# Side-chain replacements in an antibody Fv against a Bacteroidota association-domain protein

The target is a calcium/calmodulin-dependent protein kinase II association-domain domain-containing protein from Bacteroidota.

Target sequence: MKHLFICSTLLFVLPMACRQADTQTQTATTTFDEGKETAAILQVIEGETKCFFDGNYDCWAKHWVHQPYAMQAWNNDDGTYDAAIGWEKINAQGKEWIEKYYKNGKNVVHPVVKREKPQVKFYGENVAYLLWKQYNANSAKTHYIISQETRLMEKHDGAWQIANVSAFWNAKSRVSVDSLNAILP

Starting Fv, with heavy (HC) and light (LC) chains each numbered sequentially: VH: QVQLVQSGSELKKPGASVKVSCKASGYDFTGGAINWVRQAPGQGLEWMGWIKVGSSEITYAQGFTGRFVFSLDTSVSTAYLQISSLKAEDTAVYYCARTSFRFHPGAEHVVSFDVWGQGTTVTVSS VL: DIQMTQSPSTLSASVGDRVTITCRASQSVYGFLAWYQQKPGKAPKLLIYKADTLESGVPSRFSGSGSGTEFTLTISSLQPDDFATYYCQQGIGFPLTFGQGTKLEIK

Folding the sequences together gives this model.
């Protein structure tokens, strides 16, 4: 006869059960630091952009999740959109841009962007969803155009990587340099 | 089918004003920009600036910040170029041309001027 | 300003010839380059955008190539309709700028 033993019951009133609850409370504070992880995530997001516009393919590519579900997409001012679904297409698009447009390295002009502080939601310890408002300099560098940005991030082998980039541009927006300096000094 | 149709040629005296219209048809006049391009007799193409349809952002090239005014009337899908205090050197063909902007994360760029008006000749003579 | 310099300024050629027109930028415009054809008394017409992409309805004898600072427009077999002035234009730098033009004349 297998008993669901009340042996556990005879031992169960011990203060040790309370200490196990205390132990569980302590483990939450020592295993996952959202502030530290957010800082690491932001370094990856910034680094991916920098490497791309530096024409550094190997650096750029390592910031991405290399899976068929990876995606980047944004709208355009003419009612069209660009979307690359899957790492193979993201990679092909990124290689083309870097090799065709940035590889020669001569006075590469980095985009001028300002980011509001992102909202970050962690789903466990290995997935994060980010969203923020971004101010993107126009081609003349006289004003900023607003986009609403999202990122899906995955942590693999201790490193955060980008799984999704979405940018929703408000092409009708126009933010002066003075107005932006008041918002993001 | 997509067209920009400009107002007719103008003969003006120095000191007068002219207003050139550029009417869009065959597409939604809600985004992109209308550029103005000058071509003096026997000369090449000179970009004067643009007006963005959606934001009404106006950008003038440096030589065009005074007497030249761009405007829109979106109710009739029309862009305007007004030139005041006309001078003899304003004698040229004035084109309107459509462009759209592509966005890359953090960047905006111009693809091309894909649709052009037929041009409006402004002649300034005494 | 990004200066766009075309060469040659004038080109004489015969029907059936292969011609190449060069456009050089004073600094990198990456691939943001367009080519236009203009006939006397007419508006410019877009031929090529993004350096190498043929506009819809443009004959396949036209092609574009290049990136960074050096670009070419090629007409593989000249037709009578191709005698015109050709302009390049950059779309990345402010102000937007055109090349000075290349007049293609019948020999």
């Amino acid at each position: 006869m297998k008993h669901l033993f009340i042996c556990s019951t005879l031992l169960f009133v011990l203060p040790m059960a309370c200490r196990q609850a205390d132990t569980q409370t302590q483990t939450a504070t020592t295993t996952f630091d959202e502030g530290k992880e957010t800082a690491a995530i932001l370094q990856v997001i910034e680094g991916e952009t920098k490497c791309f516009f530096d024409g550094n393919y190997d650096c750029w590519a390592k910031h991405w999740v290399h899976q068929p579900y990876a995606m980047q997409a944004w709208n355009n001012d003419d009612g069209t959109y660009d979307a690359a679904i899957g790492w193979e297409k993201i990679n092909a698009q990124g290689k083309e841009w870097i090799e065709k447009y940035y590889k020669n390295g001569k006075n590469v002009v980095h985009p001028v962007v300002k980011r509001e502080k992102p909202q970050v939601k962690f789903y466990g310890e290995n997935v994060a969803y980010l969203l923020w408002k971004q101010y993107n300099a126009n081609s003349a560098k006289t004003h900023y155009i607003i986009s609403q940005e999202t990122r899906l991030m995955e942590k693999h082998d201790g490193a955060w990587q980008i799984a999704n980039v979405s940018a929703f541009w408000n092409a009708k927006s126009r933010v002066s340099v003075d107005s932006l300096n008041a918002i993001l000094p | 089918q997509v067209q920009l149709v400009q107002s007719g040629s103008e003969l003006k005296k120095p000191g007068a004003s002219v207003k050139v219209s550029c009417k869009a048809s065959g597409y939604d006049f809600t985004g992109g920009a209308i550029n103005w391009v000058r071509q003096a007799p026997g000369q090449g193409l000179e970009w004067m600036g643009w007006i963005k349809v959606g934001s009404s952002e106006i950008t003038y090239a440096q030589g065009f910040t005074g007497r030249f005014v761009f405007s829109l009337d979106t109710s009739v899908s029309t862009a305007y170029l007004q030139i005041s205090s006309l001078k003899a050197e304003d004698t040229a063909v004035y084109y309107c041309a459509r462009t759209s902007f592509r966005f890359h994360p953090g960047a905006e760029h111009v693809v091309s001027f894909d649709v052009w008006g037929q041009g409006t000749t402004v002649t300034v003579s005494s | 300003d990004i200066q766009m310099t075309q060469s040659p300024s004038t080109l004489s050629a015969s029907v059936g010839d292969r011609v190449t027109i060069t456009c050089r930028a004073s600094q990198s415009v990456y691939g943001f380059l367009a080519w236009y054809q203009q006939k006397p008394g007419k508006a410019p017409k877009l031929l090529i955008y993004k350096a190498d992409t043929l506009e819809s309805g443009v004959p396949s004898r036209f092609s574009g190539s290049g990136s960074g600072t050096e670009f070419t427009l090629t007409i593989s077999s000249l037709q009578p309709d191709d005698f015109a002035t050709y302009y390049c234009q950059q779309g990345i730098g402010f102000p937007l700028t055109f090349g000075q033009g290349t007049k293609l004349e019948i020999k």

All structures and binding effects described here are computed predictions, not measurements.

## HC G32L, K52R and S100R

With HC G32L, K52R and S100R, the modelled interface deteriorates relative to the starting design, which remains the template. In CDR-H1, HC G32L trades a backbone hydrogen bond to target D77 for packing against D78. HC R52 lies near the like-charged target R174, and HC R100 only grazes target D78, against which the serine packed. The lost bond and charge repulsion are both plausible causes.

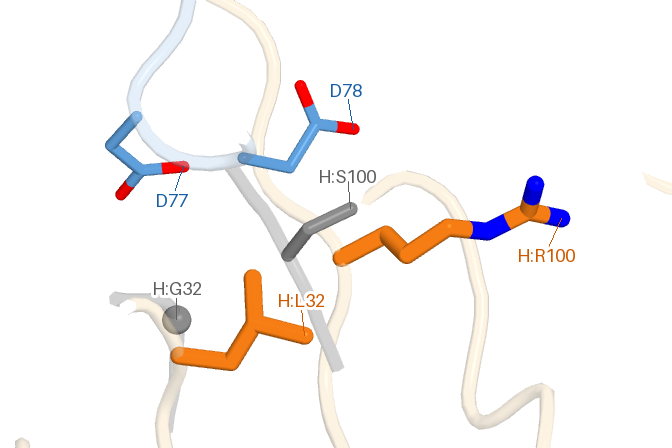
HC G32L and S100R beside target D77 and D78, with old side chains gray, new ones orange and target residues blue. Throughout, dashed lines are the polar contacts of just the one model drawn; the description keeps to bonds found in a majority of the models.

## HC S55R with LC S28D and F32L

The variant carrying HC S55R, LC S28D and LC F32L ranks far lower and cannot be placed reliably on the target. In the template, HC S55 rests against target K172, LC F32 lies on W97, and LC S28 is peripheral. Adding positive charge beside a lysine or removing an aromatic contact could be responsible.

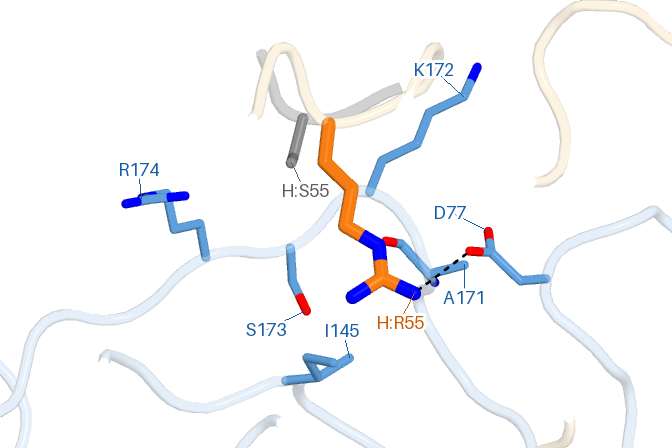
HC S55R with target D77, I145 and A171 to R174.

## HC G32N, R102Y and E108L

Together, HC G32N, R102Y and E108L are predicted to impair binding severely, leaving no dependable model of the complex. In the template, HC G32 bonds to target D77, HC R102 forms a salt bridge with D78 and a hydrogen bond to T80, and HC E108 bonds to S139. Tyrosine cannot supply that charge, nor leucine those side-chain bonds, which may explain the decline.

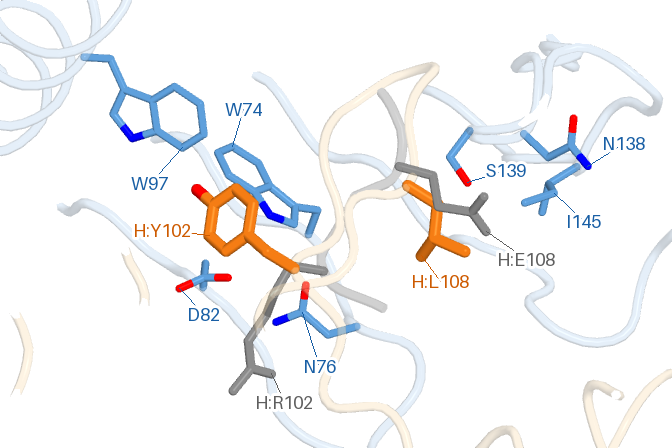
HC R102Y and E108L overlaid on the template's pose, with target W74, N76, D82, W97, N138, S139 and I145.

## HC S55E and F101M with LC G31H

Combining HC S55E, HC F101M and LC G31H gives a much poorer predicted binder whose position is uncertain. The original residues contact target K172, D77 and, faintly, Y101, respectively. These contacts do not explain the result, since glutamate might be expected to suit a neighboring lysine.

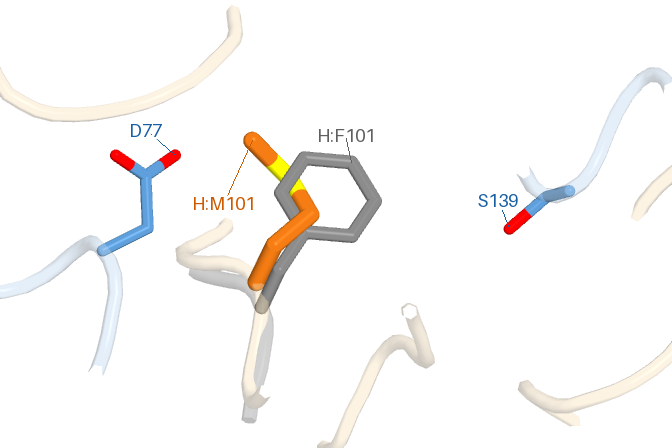
HC F101M with target D77 and S139.

## HC F101L

HC F101L, in CDR-H3, improves the modelled interface and is carried into the template. Leucine preserves both the packing on target D77 and the main-chain hydrogen bond with it, so the ring appears dispensable. Elsewhere, HC S55 gains a backbone bond to target R174 and HC E108 packs on S139, while HC H104 loses F52. The benefit may come from these indirect adjustments.

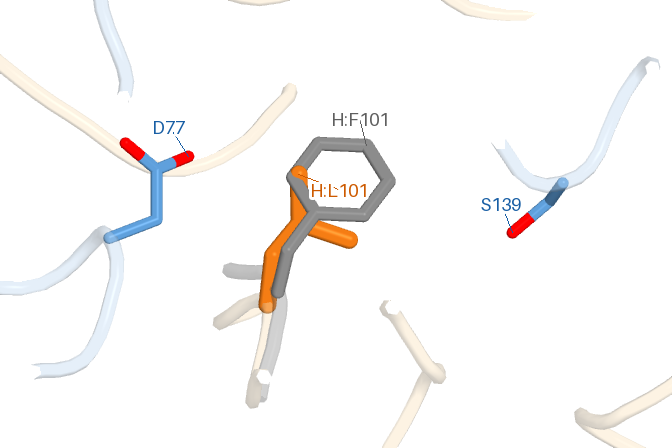
HC F101L with target D77 and S139.

## HC S100R and F103Y with LC Y30S

The variant with HC S100R, HC F103Y and LC Y30S is superior by the score and becomes the template. HC R100 now forms a salt bridge with target D78, complementing an acidic loop. HC Y103 adds a backbone bond to target W74 and keeps packing on N76, D77 and W169, but not A171. LC S30 gives up the tyrosine's broad packing and its bond to target V109, retaining contact with Y101 and bonding to its backbone. The individual contributions are not separated here.

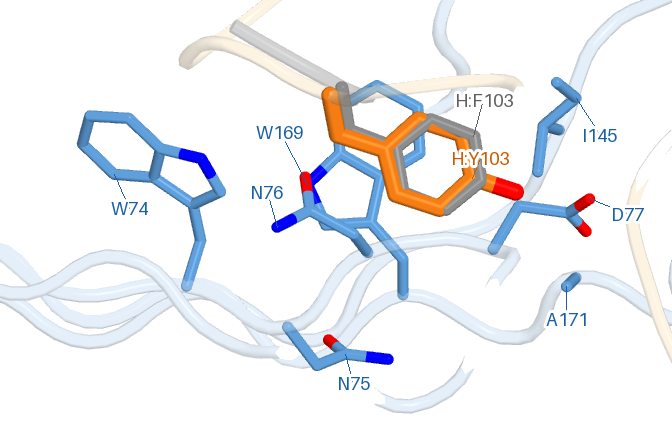
HC F103Y with target W74 to D77, I145, W169 and A171.

## HC R100H with LC S28L and F32W

HC R100H, LC S28L and LC F32W leave the ranking essentially unchanged, and the template is retained. Histidine substitutes a hydrogen bond for the salt bridge to target D78. LC L28 gains packing on target V108, while LC I92 loses V109. LC W32 meets target W97 and Y101 as the phenylalanine did. Gains and losses may cancel.

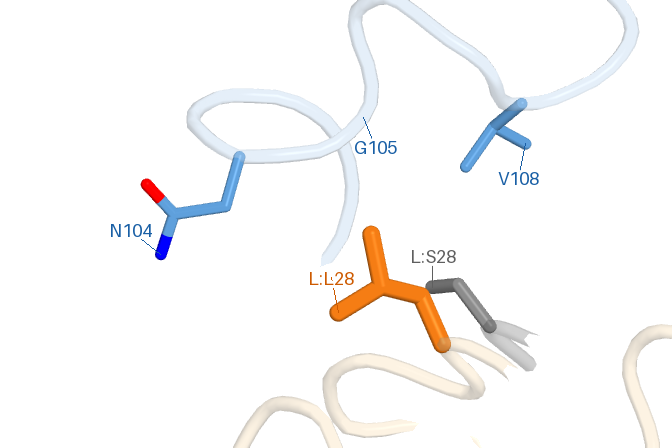
LC S28L with target N104, G105 and V108.

## HC G54P and S55N with LC S30T

Predicted binding is about the same with HC G54P, HC S55N and LC S30T, so none is adopted. In CDR-H2, proline packs on target A171 and K172, and asparagine adds hydrogen bonds to S173 and R174. However, LC T30 lacks the serine's bond to target Y101, and the HC R100 salt bridge and HC R102 bond to target T80 disappear, possibly offsetting the gains.

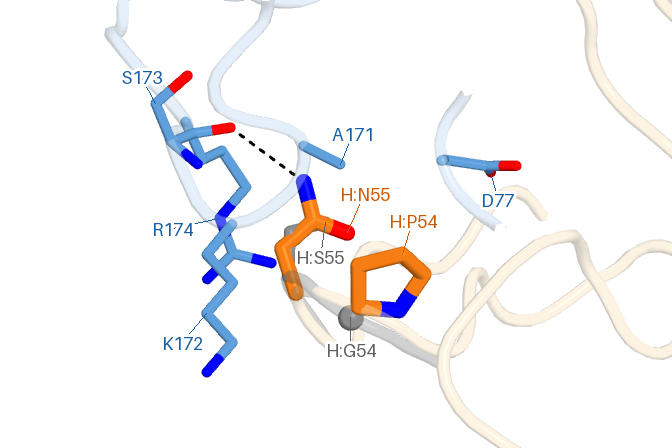
HC G54P and S55N with target D77 and A171 to R174.

## HC E108L and H109L with LC F94Y

The modelled interface deteriorates sharply with HC E108L, HC H109L and LC F94Y. HC L108 keeps only a backbone bond to target S139, losing the glutamate's other bonds there and its packing on N138 and I145. HC L109 no longer holds target W97, and LC Y94 merely brushes A140, where phenylalanine packed on both S139 and A140. Weakened contact with this polar loop probably contributes.

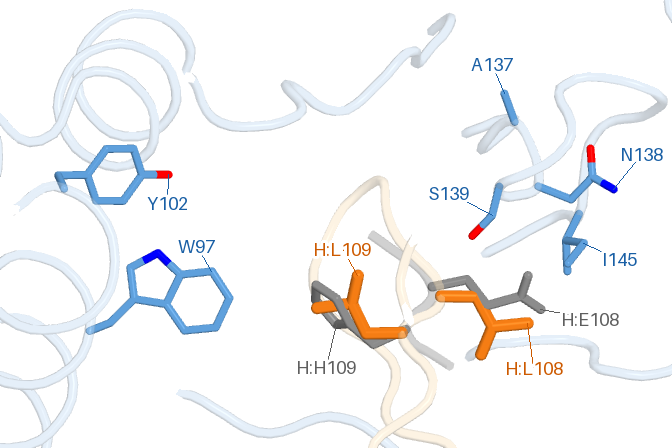
HC E108L and H109L with target W97, Y102, A137 to S139 and I145.

## HC S56G and E108K with LC S28A

A variant bearing HC S56G, HC E108K and LC S28A ranks far below the template and yields no trustworthy binding geometry. HC S56 bonded to target R174 through its backbone, and LC S28 made only marginal contact. Lysine cannot accept hydrogen bonds from target S139 as HC E108 can, making the charge reversal a likely, though unisolated, cause.

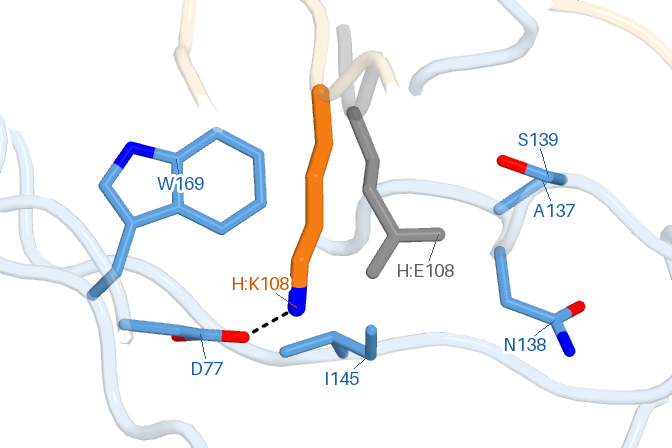
HC E108K with target D77, A137 to S139, I145 and W169.

## HC G31N and P105H with LC I92F

HC G31N, HC P105H and LC I92F produce a better predicted binder, which becomes the template. Where glycine scarcely reached target D77, HC N31 packs on D78 and bonds to its backbone. HC H105 exchanges the proline's contact with target W74 for a hydrogen bond to E48 and packing on T49, F52 and F53. A polar ring plausibly suits this partly acidic, partly aromatic helix face. LC F92 keeps the contact with target V109, and HC L101 gains a main-chain bond with D78.

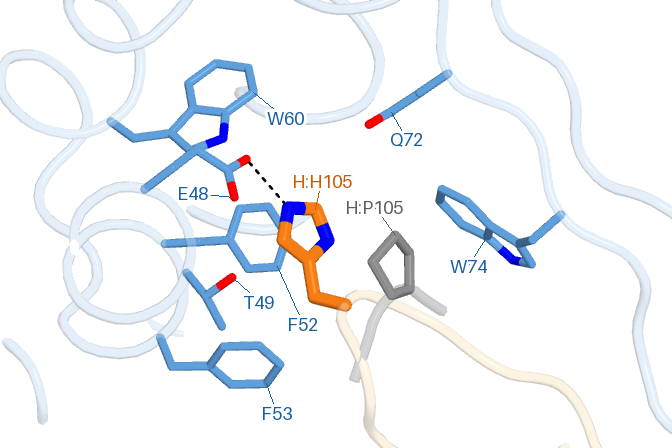
HC P105H with target E48, T49, F52, F53, W60, Q72 and W74.

## HC Y103F

Taken alone, the reversion HC Y103F is predicted to impair binding and is not kept. The backbone bonds to target W74 and N76 persist, but packing shifts from N75 to A171, and HC L101 loses its main-chain bond with D78. The comparison favors the tyrosine hydroxyl, perhaps through its effect on loop placement, as no hydrogen bond from the hydroxyl is evident.

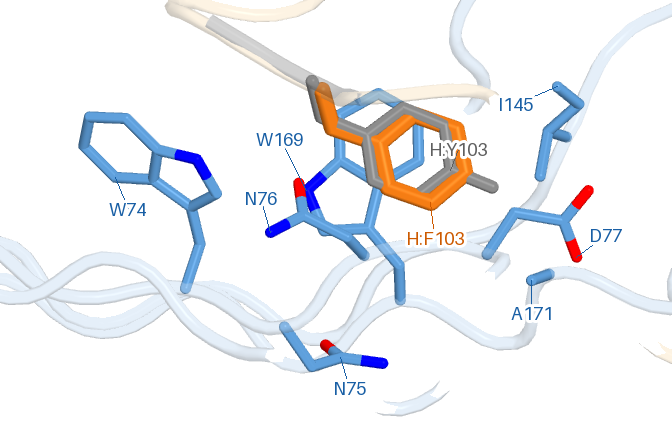
HC Y103F with target W74 to D77, I145, W169 and A171.

## HC S56E and Y103N with LC K50F

With HC S56E, HC Y103N and LC K50F, the variant is markedly inferior by the score. HC N103 adds hydrogen bonds to target N75 and D77 and still touches W169, but loses the ring's packing along N75 to D77. HC E56 keeps the backbone bond to target R174, and LC F50 gains one to Y101. HC N31 and G32 lose their bonds to target D78 and D77. The new polar contacts seem not to compensate.

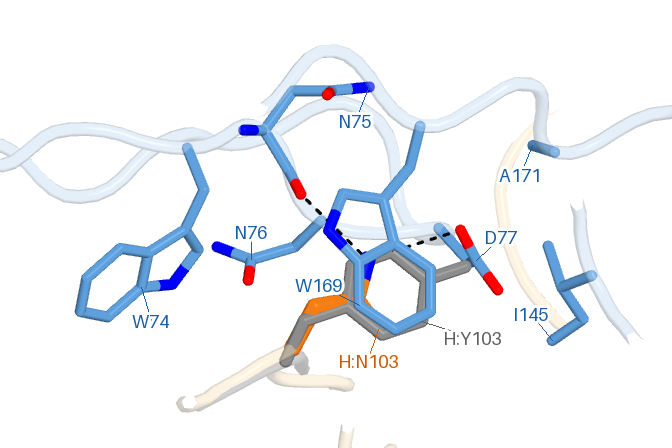
HC Y103N with target W74 to D77, I145, W169 and A171.

## HC N31S with LC F32L and D52T

The combination of HC N31S, LC F32L and LC D52T ranks lower, and the template stands. Serine still packs on target D78 but lacks the asparagine's bond to its backbone. LC L32 loses target W97, and LC T52 cannot replace the aspartate's salt bridge with K100. Any of these losses could contribute.

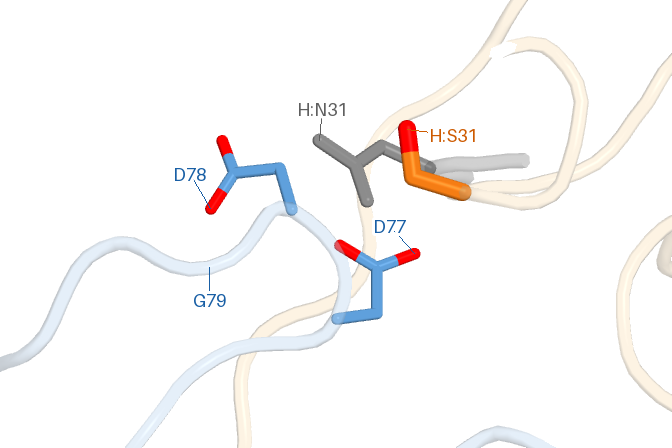
HC N31S with target D77, D78 and G79.

## Final design and target preferences

The best design carries HC G31N, S100R, F101L, F103Y and P105H with LC Y30S and I92F. It ranks far above the starting Fv, and its interface is predicted with confidence.

Final sequence: VH: QVQLVQSGSELKKPGASVKVSCKASGYDFTNGAINWVRQAPGQGLEWMGWIKVGSSEITYAQGFTGRFVFSLDTSVSTAYLQISSLKAEDTAVYYCARTRLRYHHGAEHVVSFDVWGQGTTVTVSS VL: DIQMTQSPSTLSASVGDRVTITCRASQSVSGFLAWYQQKPGKAPKLLIYKADTLESGVPSRFSGSGSGTEFTLTISSLQPDDFATYYCQQGFGFPLTFGQGTKLEIK

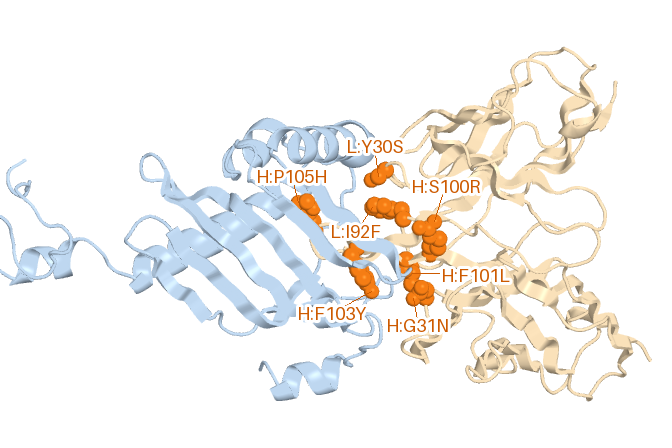
The final complex, with the target pale blue, the binder pale orange and side chains that differ from the start as orange spheres.

The predictions favor an interface centered on CDR-H3 against target W74 to D82. Arginines at HC 100 and 102 complement the aspartates there, while HC N31 and the backbones of HC G32 and L101 supply hydrogen bonds. Single replacements support leucine over phenylalanine at HC 101 and tyrosine over phenylalanine at HC 103. The other preferences are inferred from combined changes and modelled contacts.

Target F52, F53, W74 and W97 appear to suit rings, provided by HC H104, H105 and H109 and LC F32, with HC H105 also bonding to target E48. At the edges, the models favor HC E108 at target S139, LC D52 at K100, a small hydrogen-bonding LC S30 at Y101, and hydrophobic LC F92 and F94 at V109 and A140.

Changes to avoid, each seen only within lower-ranking combinations, include enlarging HC G32, placing a charge at HC 55, replacing HC E108 with leucine or lysine, and removing the ring at HC 103 or LC 32.